# Reshaping a Minibinder's Interface with an Iron-Sulfur Protein

Target, a 2Fe-2S iron-sulfur cluster-binding protein from Mycobacteriales: MTADPTVGGATDGKVTIVFDREQLSVPRRQGETLLESARRAGMTPPFSCEAGNCGTCMAKLLEGTATMRVNDALDDDEVAEGYVLTCQAVPDCDSVTVSYDED

Starting minibinder, 80 residues: SLAKMRRLRELEKQLRYAERLYAYLQRRKRRLQAIIRNNPPGSPPAIKARVKLAKTLRMIRAVIELYQRILREYIRVANQ

Backbone model:
């Protein structure tokens, strides 16, 4: 059995995005924000600033965890409920599901 | 054309998202206003709620601006 360079990639984690009742998944990339993953999946969630202070990229983690680089918009209670700024949030686990449809 | 209709559908999804976010932020605003009314001025709960309310009002303004931008693009595409 030969070592295939692509085998490790097939077992990597994934990002699942729910937007307007559509669900798509892409393989997880290290250092990629959830918004960047959504774009790579072909979705067009709206955003305004990408700086972490306006809140227009807000979504809810349904599975997994992520770390926000900057958060000047969400309260501690919202973060505890699983809300993230997708323009700032990078998954820190193998499998994550984020939904723009939660309120 | 087919491309035009796909673009309009994409923009409609974005408008629906902005509407839901606006409604969410209005509920957050109302909760914070209630905390301020129901606690003594200068108390820790009232002070915290005022800080959060200022953030909430900024976020509401940002969502209104986003909605208006998406709507302008929708109208532009519809008129092509």
């Amino acid at each position: 059995m030969t070592a295939d360079p692509t085998v490790g990639g097939a077992t990597d984690g994934k990002v699942t995005i729910v937007f307007d009742r559509e669900q798509l998944s892409v393989p997880r990339r290290q250092g990629e924000t959830l918004l960047e993953s959504a774009r790579r999946a072909g979705m067009t969630p709206p955003f305004s600033c990408e700086a972490g202070n306006c809140g227009t990229c807000m979504a809810k983690l349904l599975e997994g965890t992520a770390t926000m680089r900057v958060n000047d918009a969400l309260d501690d209670d919202e973060v505890a409920e699983g809300y993230v700024l997708t323009c700032q949030a990078v998954p820190d686990c193998d499998s994550v599901t984020v939904s723009y449809d939660e309120d | 054309s087919l491309a035009k209709m796909r673009r309009l559908r994409e923009l409609e999804k974005q408008l629906r998202y902005a509407e839901r976010l606006y409604a969410y932020l209005q509920r957050r605003k109302r909760r914070l206003q209630a905390i301020i009314r129901n606690n003594p001025p200068g108390s820790p709960p009232a002070i915290k709620a005022r800080v959060k309310l200022a953030k909430t009002l900024r976020m509401i303004r940002a969502v209104i601006e986003l909605y208006q931008r998406i709507l302008r693009e929708y109208i532009r595409v519809a008129n092509q």

Two binder helices lay across a site built mostly from target loops. The target offered nonpolar surface at Phe19, Pro46, Met58 and Tyr100, exposed backbone, and many acidic residues, including Asp20, Asp72, Asp75, Glu78, Asp101 and Asp103.

All structures and outcomes here were computed, not measured in a laboratory. Mutations were made only in the binder, and each variant was compared with the parent sequence, the best design up to that point.

## 1. Positions 28 and 55

Mutating arginine 28 to tyrosine and lysine 55 to methionine was predicted to impair binding. Arg28 had formed salt bridges with target Asp75 and Glu78 and a hydrogen bond to the Ala73 backbone; tyrosine offered only a hydrogen bond to Asp75. Met55 settled against target Ala73. Removing positive charge beside an acidic patch probably hurt, though neither mutation was tested alone.

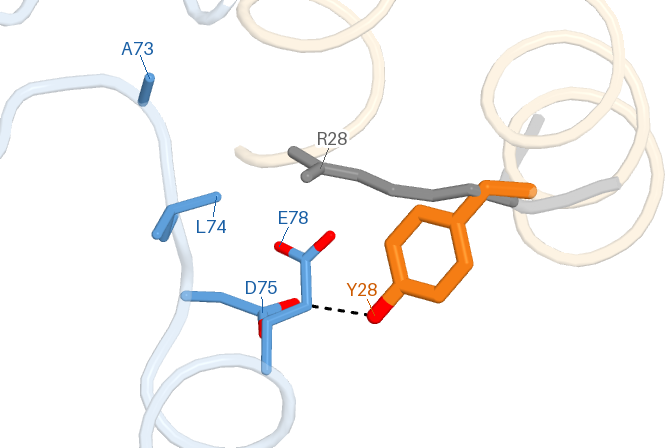
Arginine 28 (gray) to tyrosine (orange), with target Ala73, Leu74, Asp75 and Glu78 in blue. Here and below, any dashes link polar atoms that lie close in one sampled model; some don't hold up in repeat predictions, and the text doesn't count them.

## 2. Position 13

Changing lysine 13 to methionine left the ranking about the same, and the parent sequence was retained. Methionine preserved contact with target Phe19 and Asp20 but gave up the salt bridge to Glu22, suggesting that this charge pair contributed little.

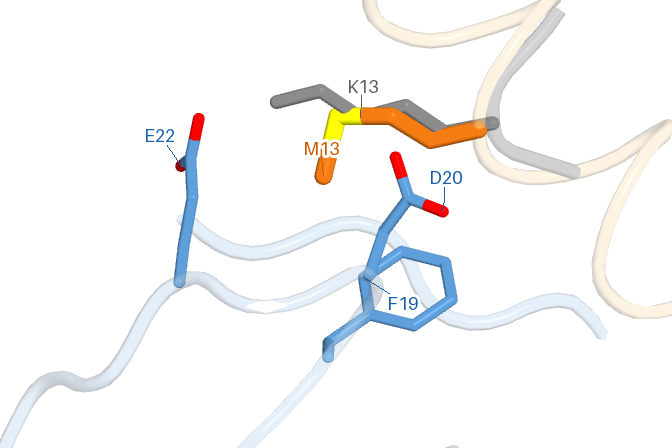
Lysine 13 to methionine, beside target Phe19, Asp20 and Glu22.

## 3. Positions 13 and 70

The variant combining lysine 13 to histidine with isoleucine 70 to arginine ranked worse. Like methionine, His13 touched target Phe19 and Asp20 without bridging to Glu22. Arg70 only grazed the target loop around Pro46, much as isoleucine had. These contacts did not explain the decline.

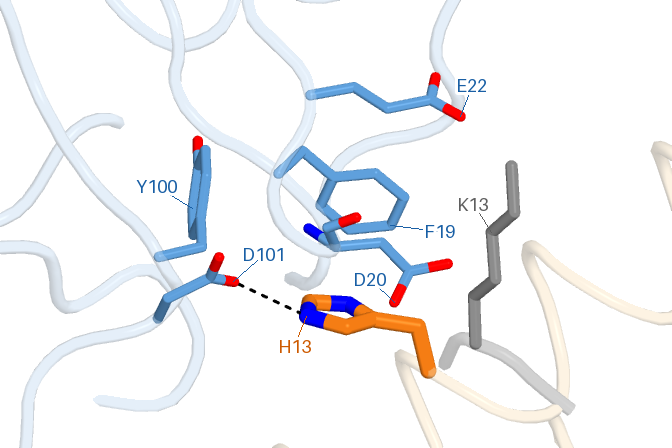
Lysine 13 to histidine, near target Phe19, Asp20 and Glu22.

## 4. Positions 21 and 58

For leucine 21 to phenylalanine with arginine 58 to tyrosine, the predicted effect was negative. Phe21 kept leucine's contacts with target Thr56 and Met58 and added Gly55. Tyr58 rested against target Cys54, abandoning arginine's hydrogen bonds to the Asn53 and Asp72 backbone. Binder Arg27 also lost its salt bridge to target Asp103. Either rigid ring may have fitted poorly.

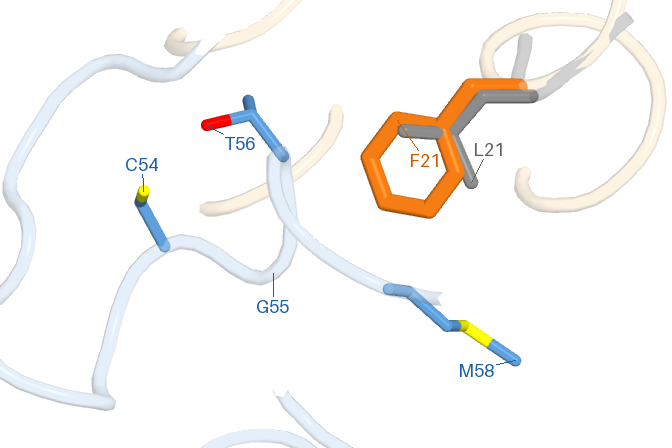
Leucine 21 to phenylalanine, with target Cys54, Gly55, Thr56 and Met58.

## 5. Position 14

Mutating glutamine 14 to arginine was expected to reduce affinity. Arginine kept the hydrogen bond to the target's Thr44 backbone and added one to its side chain, but no longer lay against Pro46. A close fit to the proline ring was apparently worth more than extra hydrogen bonding.

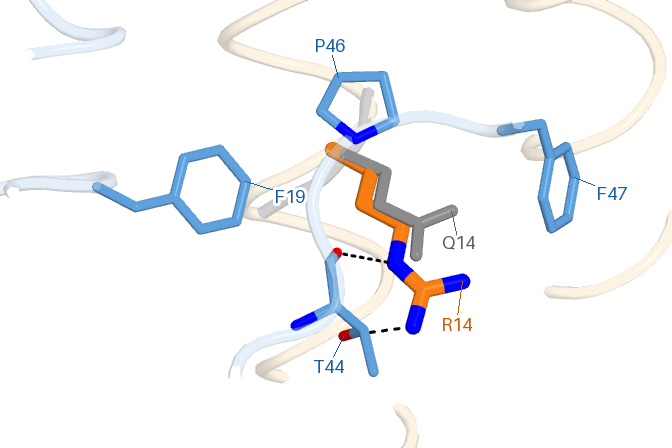
Glutamine 14 to arginine, near target Thr44, Pro46 and Phe47.

## 6. Positions 13 and 52

Together, lysine 13 to alanine and lysine 52 to asparagine ranked better, and both entered the parent sequence. Even alanine reached target Phe19 and Asp20, although the Glu22 salt bridge disappeared. Asn52 largely withdrew from target Asp75, which gained a salt bridge with binder Arg31. Shortening residue 52 may have made room for that pairing, but the gain could have come from either mutation.

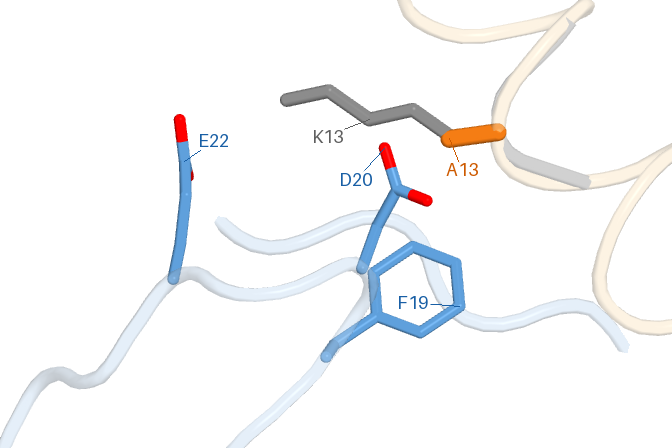
Lysine 13 to alanine, beside target Phe19, Asp20 and Glu22.

## 7. Positions 55 and 58

Changing lysine 55 to histidine and arginine 58 to histidine was predicted to impair binding. Both original residues had formed salt bridges with target Asp72. His55 made only glancing contact, while His58 retained just the hydrogen bond to the target's Asn53 backbone. Histidine is shorter and mostly neutral, so the pair probably complemented Asp72 poorly.

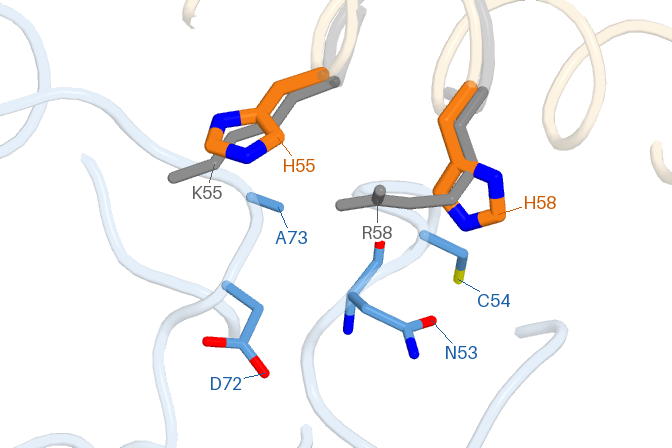
Arginine 58 and lysine 55, each to histidine, with target Asn53, Cys54, Asp72 and Ala73.

## 8. Positions 17 and 24

With tyrosine 17 to tryptophan and tyrosine 24 to leucine, the design ranked far worse. Trp17 preserved the ring's packing but lost hydrogen bonds to the target backbone at Thr56 and Met58. Leu24 gave up contact with target Met58 and a hydrogen bond to Glu78. Binder Arg58 also lost its bonds to the target backbone. Nonpolar bulk seemingly could not replace the hydroxyl at one or both positions.

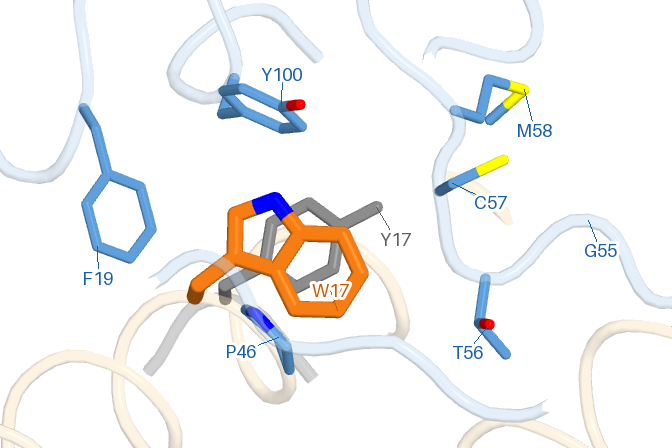
Tyrosine 17 to tryptophan, among target Phe19, Pro46, Thr56, Met58 and Tyr100.

## 9. Position 17

Mutating tyrosine 17 to lysine was expected to enhance affinity, and it was carried forward. Lysine relinquished target Phe19 and Thr56 but still ran alongside Pro46 and Tyr100. It hydrogen-bonded to the target backbone at Met58 and Tyr100 and formed a salt bridge with Asp103, as binder Arg20 now did too. Lysine probably suited this spot because its carbon chain can cover nonpolar surface while its tip supplies hydrogen bonds and charge.

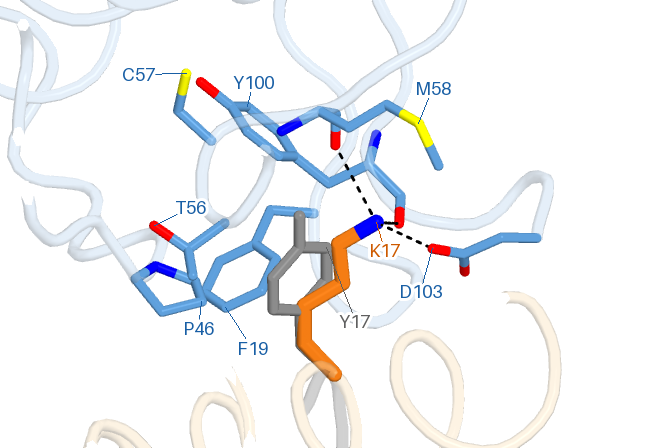
Tyrosine 17 to lysine, among target Pro46, Met58, Tyr100 and Asp103.

## 10. Positions 10 and 31

The predicted effect of glutamate 10 to glutamine with arginine 31 to lysine was neutral, and neither was kept. Gln10 made firmer contact with target Thr44. Arg31 had only skimmed target Asp75 and Glu78 in this parent sequence, and lysine similarly brushed Asp77. Both positions appeared peripheral.

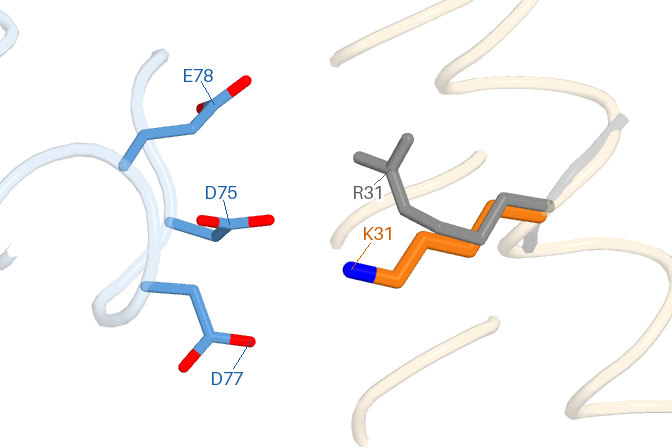
Arginine 31 to lysine, near target Asp75, Asp77 and Glu78.

## 11. Positions 55 and 66

Pairing lysine 55 to isoleucine with leucine 66 to valine was predicted to impair binding severely. Ile55 touched target Ala73, but Asp72 lost its salt bridges to binder residues 55 and 58. Val66 stayed against target Thr56 while trading Pro46 for Ser48. Lost charge pairing, shorter reach and the lower helix propensity of beta-branched residues could all have contributed.

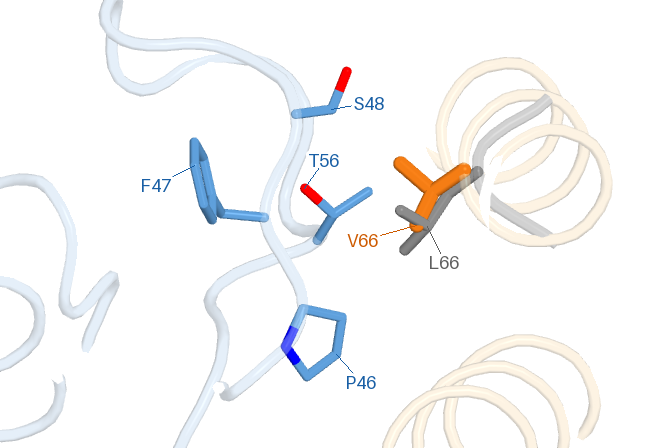
Leucine 66 to valine, with target Pro46, Phe47, Ser48 and Thr56.

## 12. Positions 27 and 69

A variant carrying arginine 27 to glutamate and arginine 69 to isoleucine ranked about level with the parent sequence and was set aside. Neither new residue touched the target consistently. Arg27's faint contact with target Asp103 and Arg69's hydrogen bond to the target's Phe47 backbone therefore seemed dispensable.

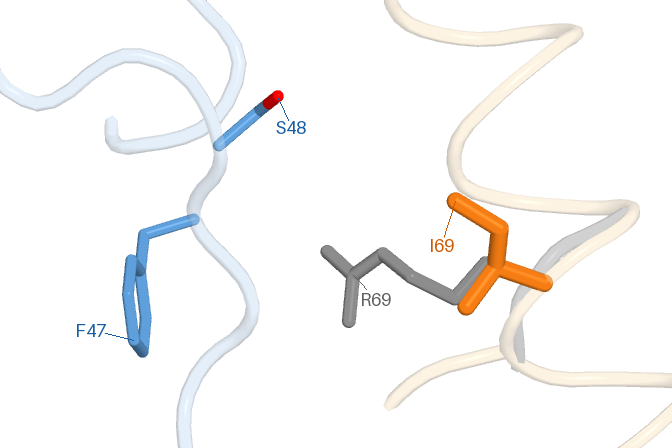
Arginine 69 to isoleucine, near target Phe47 and Ser48.

## 13. Positions 52 and 66

Reduced affinity was expected from asparagine 52 to leucine with leucine 66 to glutamine. Leu52 made fuller contact with target Asp75. Gln66 kept target Thr56 and hydrogen-bonded to the Phe47 backbone, but both it and binder Gln14 lost touch with target Pro46. A polar group on nonpolar surface, or a nonpolar one beside a carboxylate, may have been the mismatch.

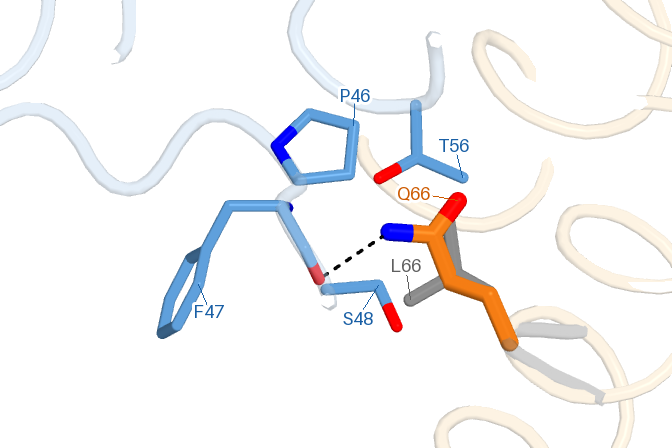
Leucine 66 to glutamine, with target Pro46, Phe47, Ser48 and Thr56.

## 14. Positions 18 and 32

Alanine 18 to leucine and leucine 32 to phenylalanine had a positive predicted effect, and both joined the parent sequence. Neither original residue had steadily engaged the target. Leu18 now reached target Pro46, while binder Leu66 shifted from that proline to neighboring Phe47. Phe32 merely grazed target Asp75. Broader nonpolar coverage through Leu18 was the likelier explanation, although no variant isolated it.

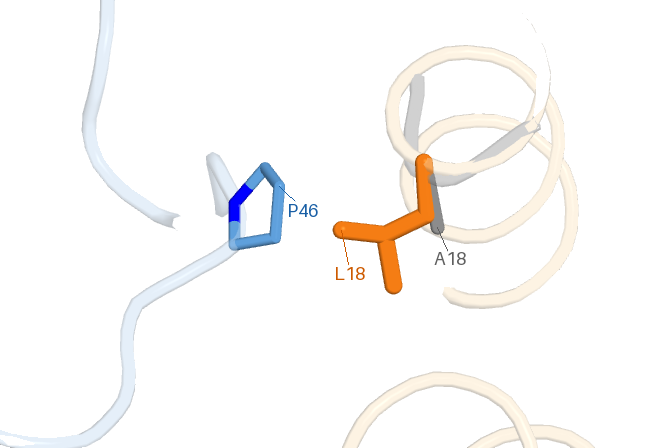
Alanine 18 to leucine, beside target Pro46.

## 15. Positions 16 and 28

The combination of arginine 16 to leucine and arginine 28 to leucine ranked far worse. Arg16 had paired with target Asp20, and Arg28 with target Glu78 and the Ala73 backbone. The variant could not be placed reliably on the target, so its contacts were unknown. Leucine's side chain forms neither salt bridges nor hydrogen bonds, which plausibly accounted for the drop.

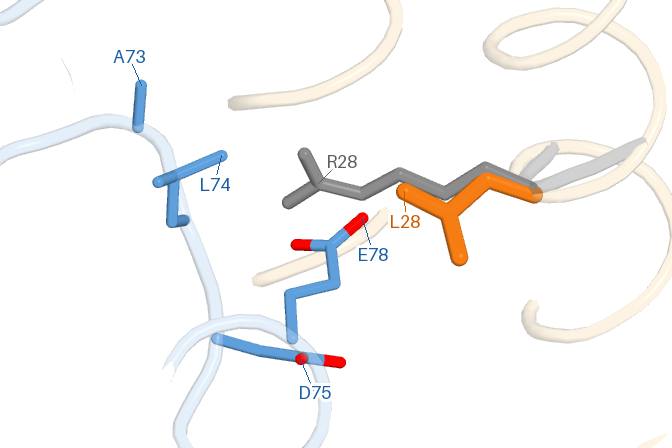
Arginine 28 to leucine, overlaid on the parent sequence's pose, with target Ala73, Leu74, Asp75 and Glu78.

## 16. Position 58

Changing arginine 58 to serine was predicted to leave binding about unchanged, and it was not adopted. Serine made no lasting contact, forfeiting hydrogen bonds to the target backbone at Asn53 and Asp72. The earlier declines involving position 58 may thus have arisen from the accompanying mutations or the introduced rings more than from losing arginine.

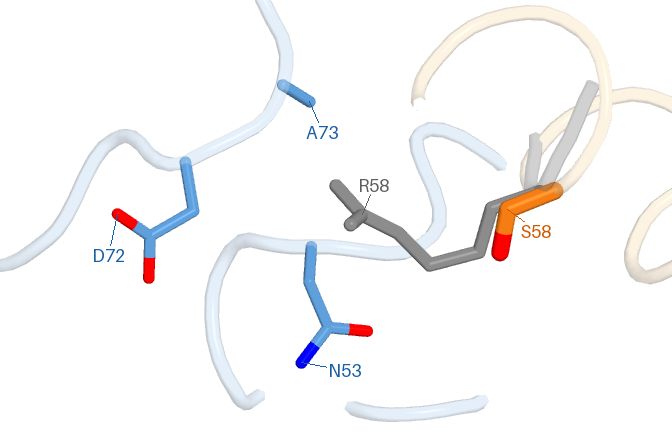
Arginine 58 to serine, near target Asn53, Asp72 and Ala73.

## The resulting design

The best design overall was variant 14: SLAKMRRLRELEAQLRKLERLYAYLQRRKRRFQAIIRNNPPGSPPAIKARVNLAKTLRMIRAVIELYQRILREYIRVANQ

It carried lysine 13 to alanine, tyrosine 17 to lysine, alanine 18 to leucine, leucine 32 to phenylalanine and lysine 52 to asparagine. It ranked far better than the start, with a confidently predicted interface.

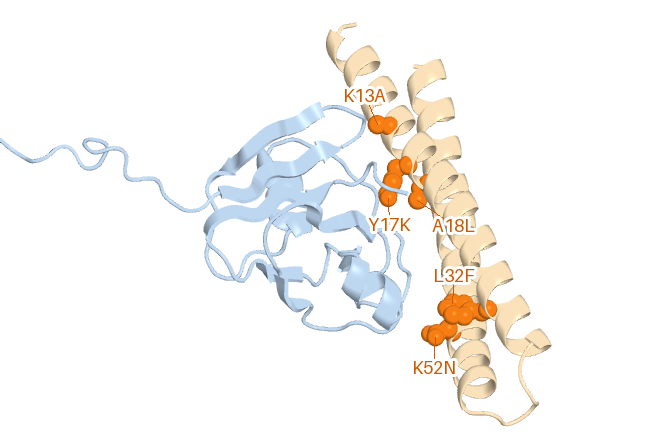
The final complex, with the target pale blue, the binder pale orange and side chains that differ from the start as orange spheres.

## What this target wants from a binder

The predictions favored a nonpolar center bordered by positive charge. On the binder's first helix, they preferred lysine at 17, reaching the target backbone and Asp103, and glutamine over arginine at 14, against target Pro46. Paired mutations gave less direct support for leucines at 18 and 66 over target Pro46, Phe47 and Thr56. They likewise supported tyrosine at 24, arginines at 16 and 28 and lysine at 55, facing target Asp20, Glu78 and Asp72.

Binder position 13 accepted alanine or methionine, and positions 10, 27, 31, 58 and 69 each tolerated a substitution. The predictions argued against stripping positive charge from 16, 28 and 55, replacing the hydrogen-bonding residues at 17 and 24 with hydrophobic ones, placing rings at 21 and 58 together, or making residue 66 shorter or polar.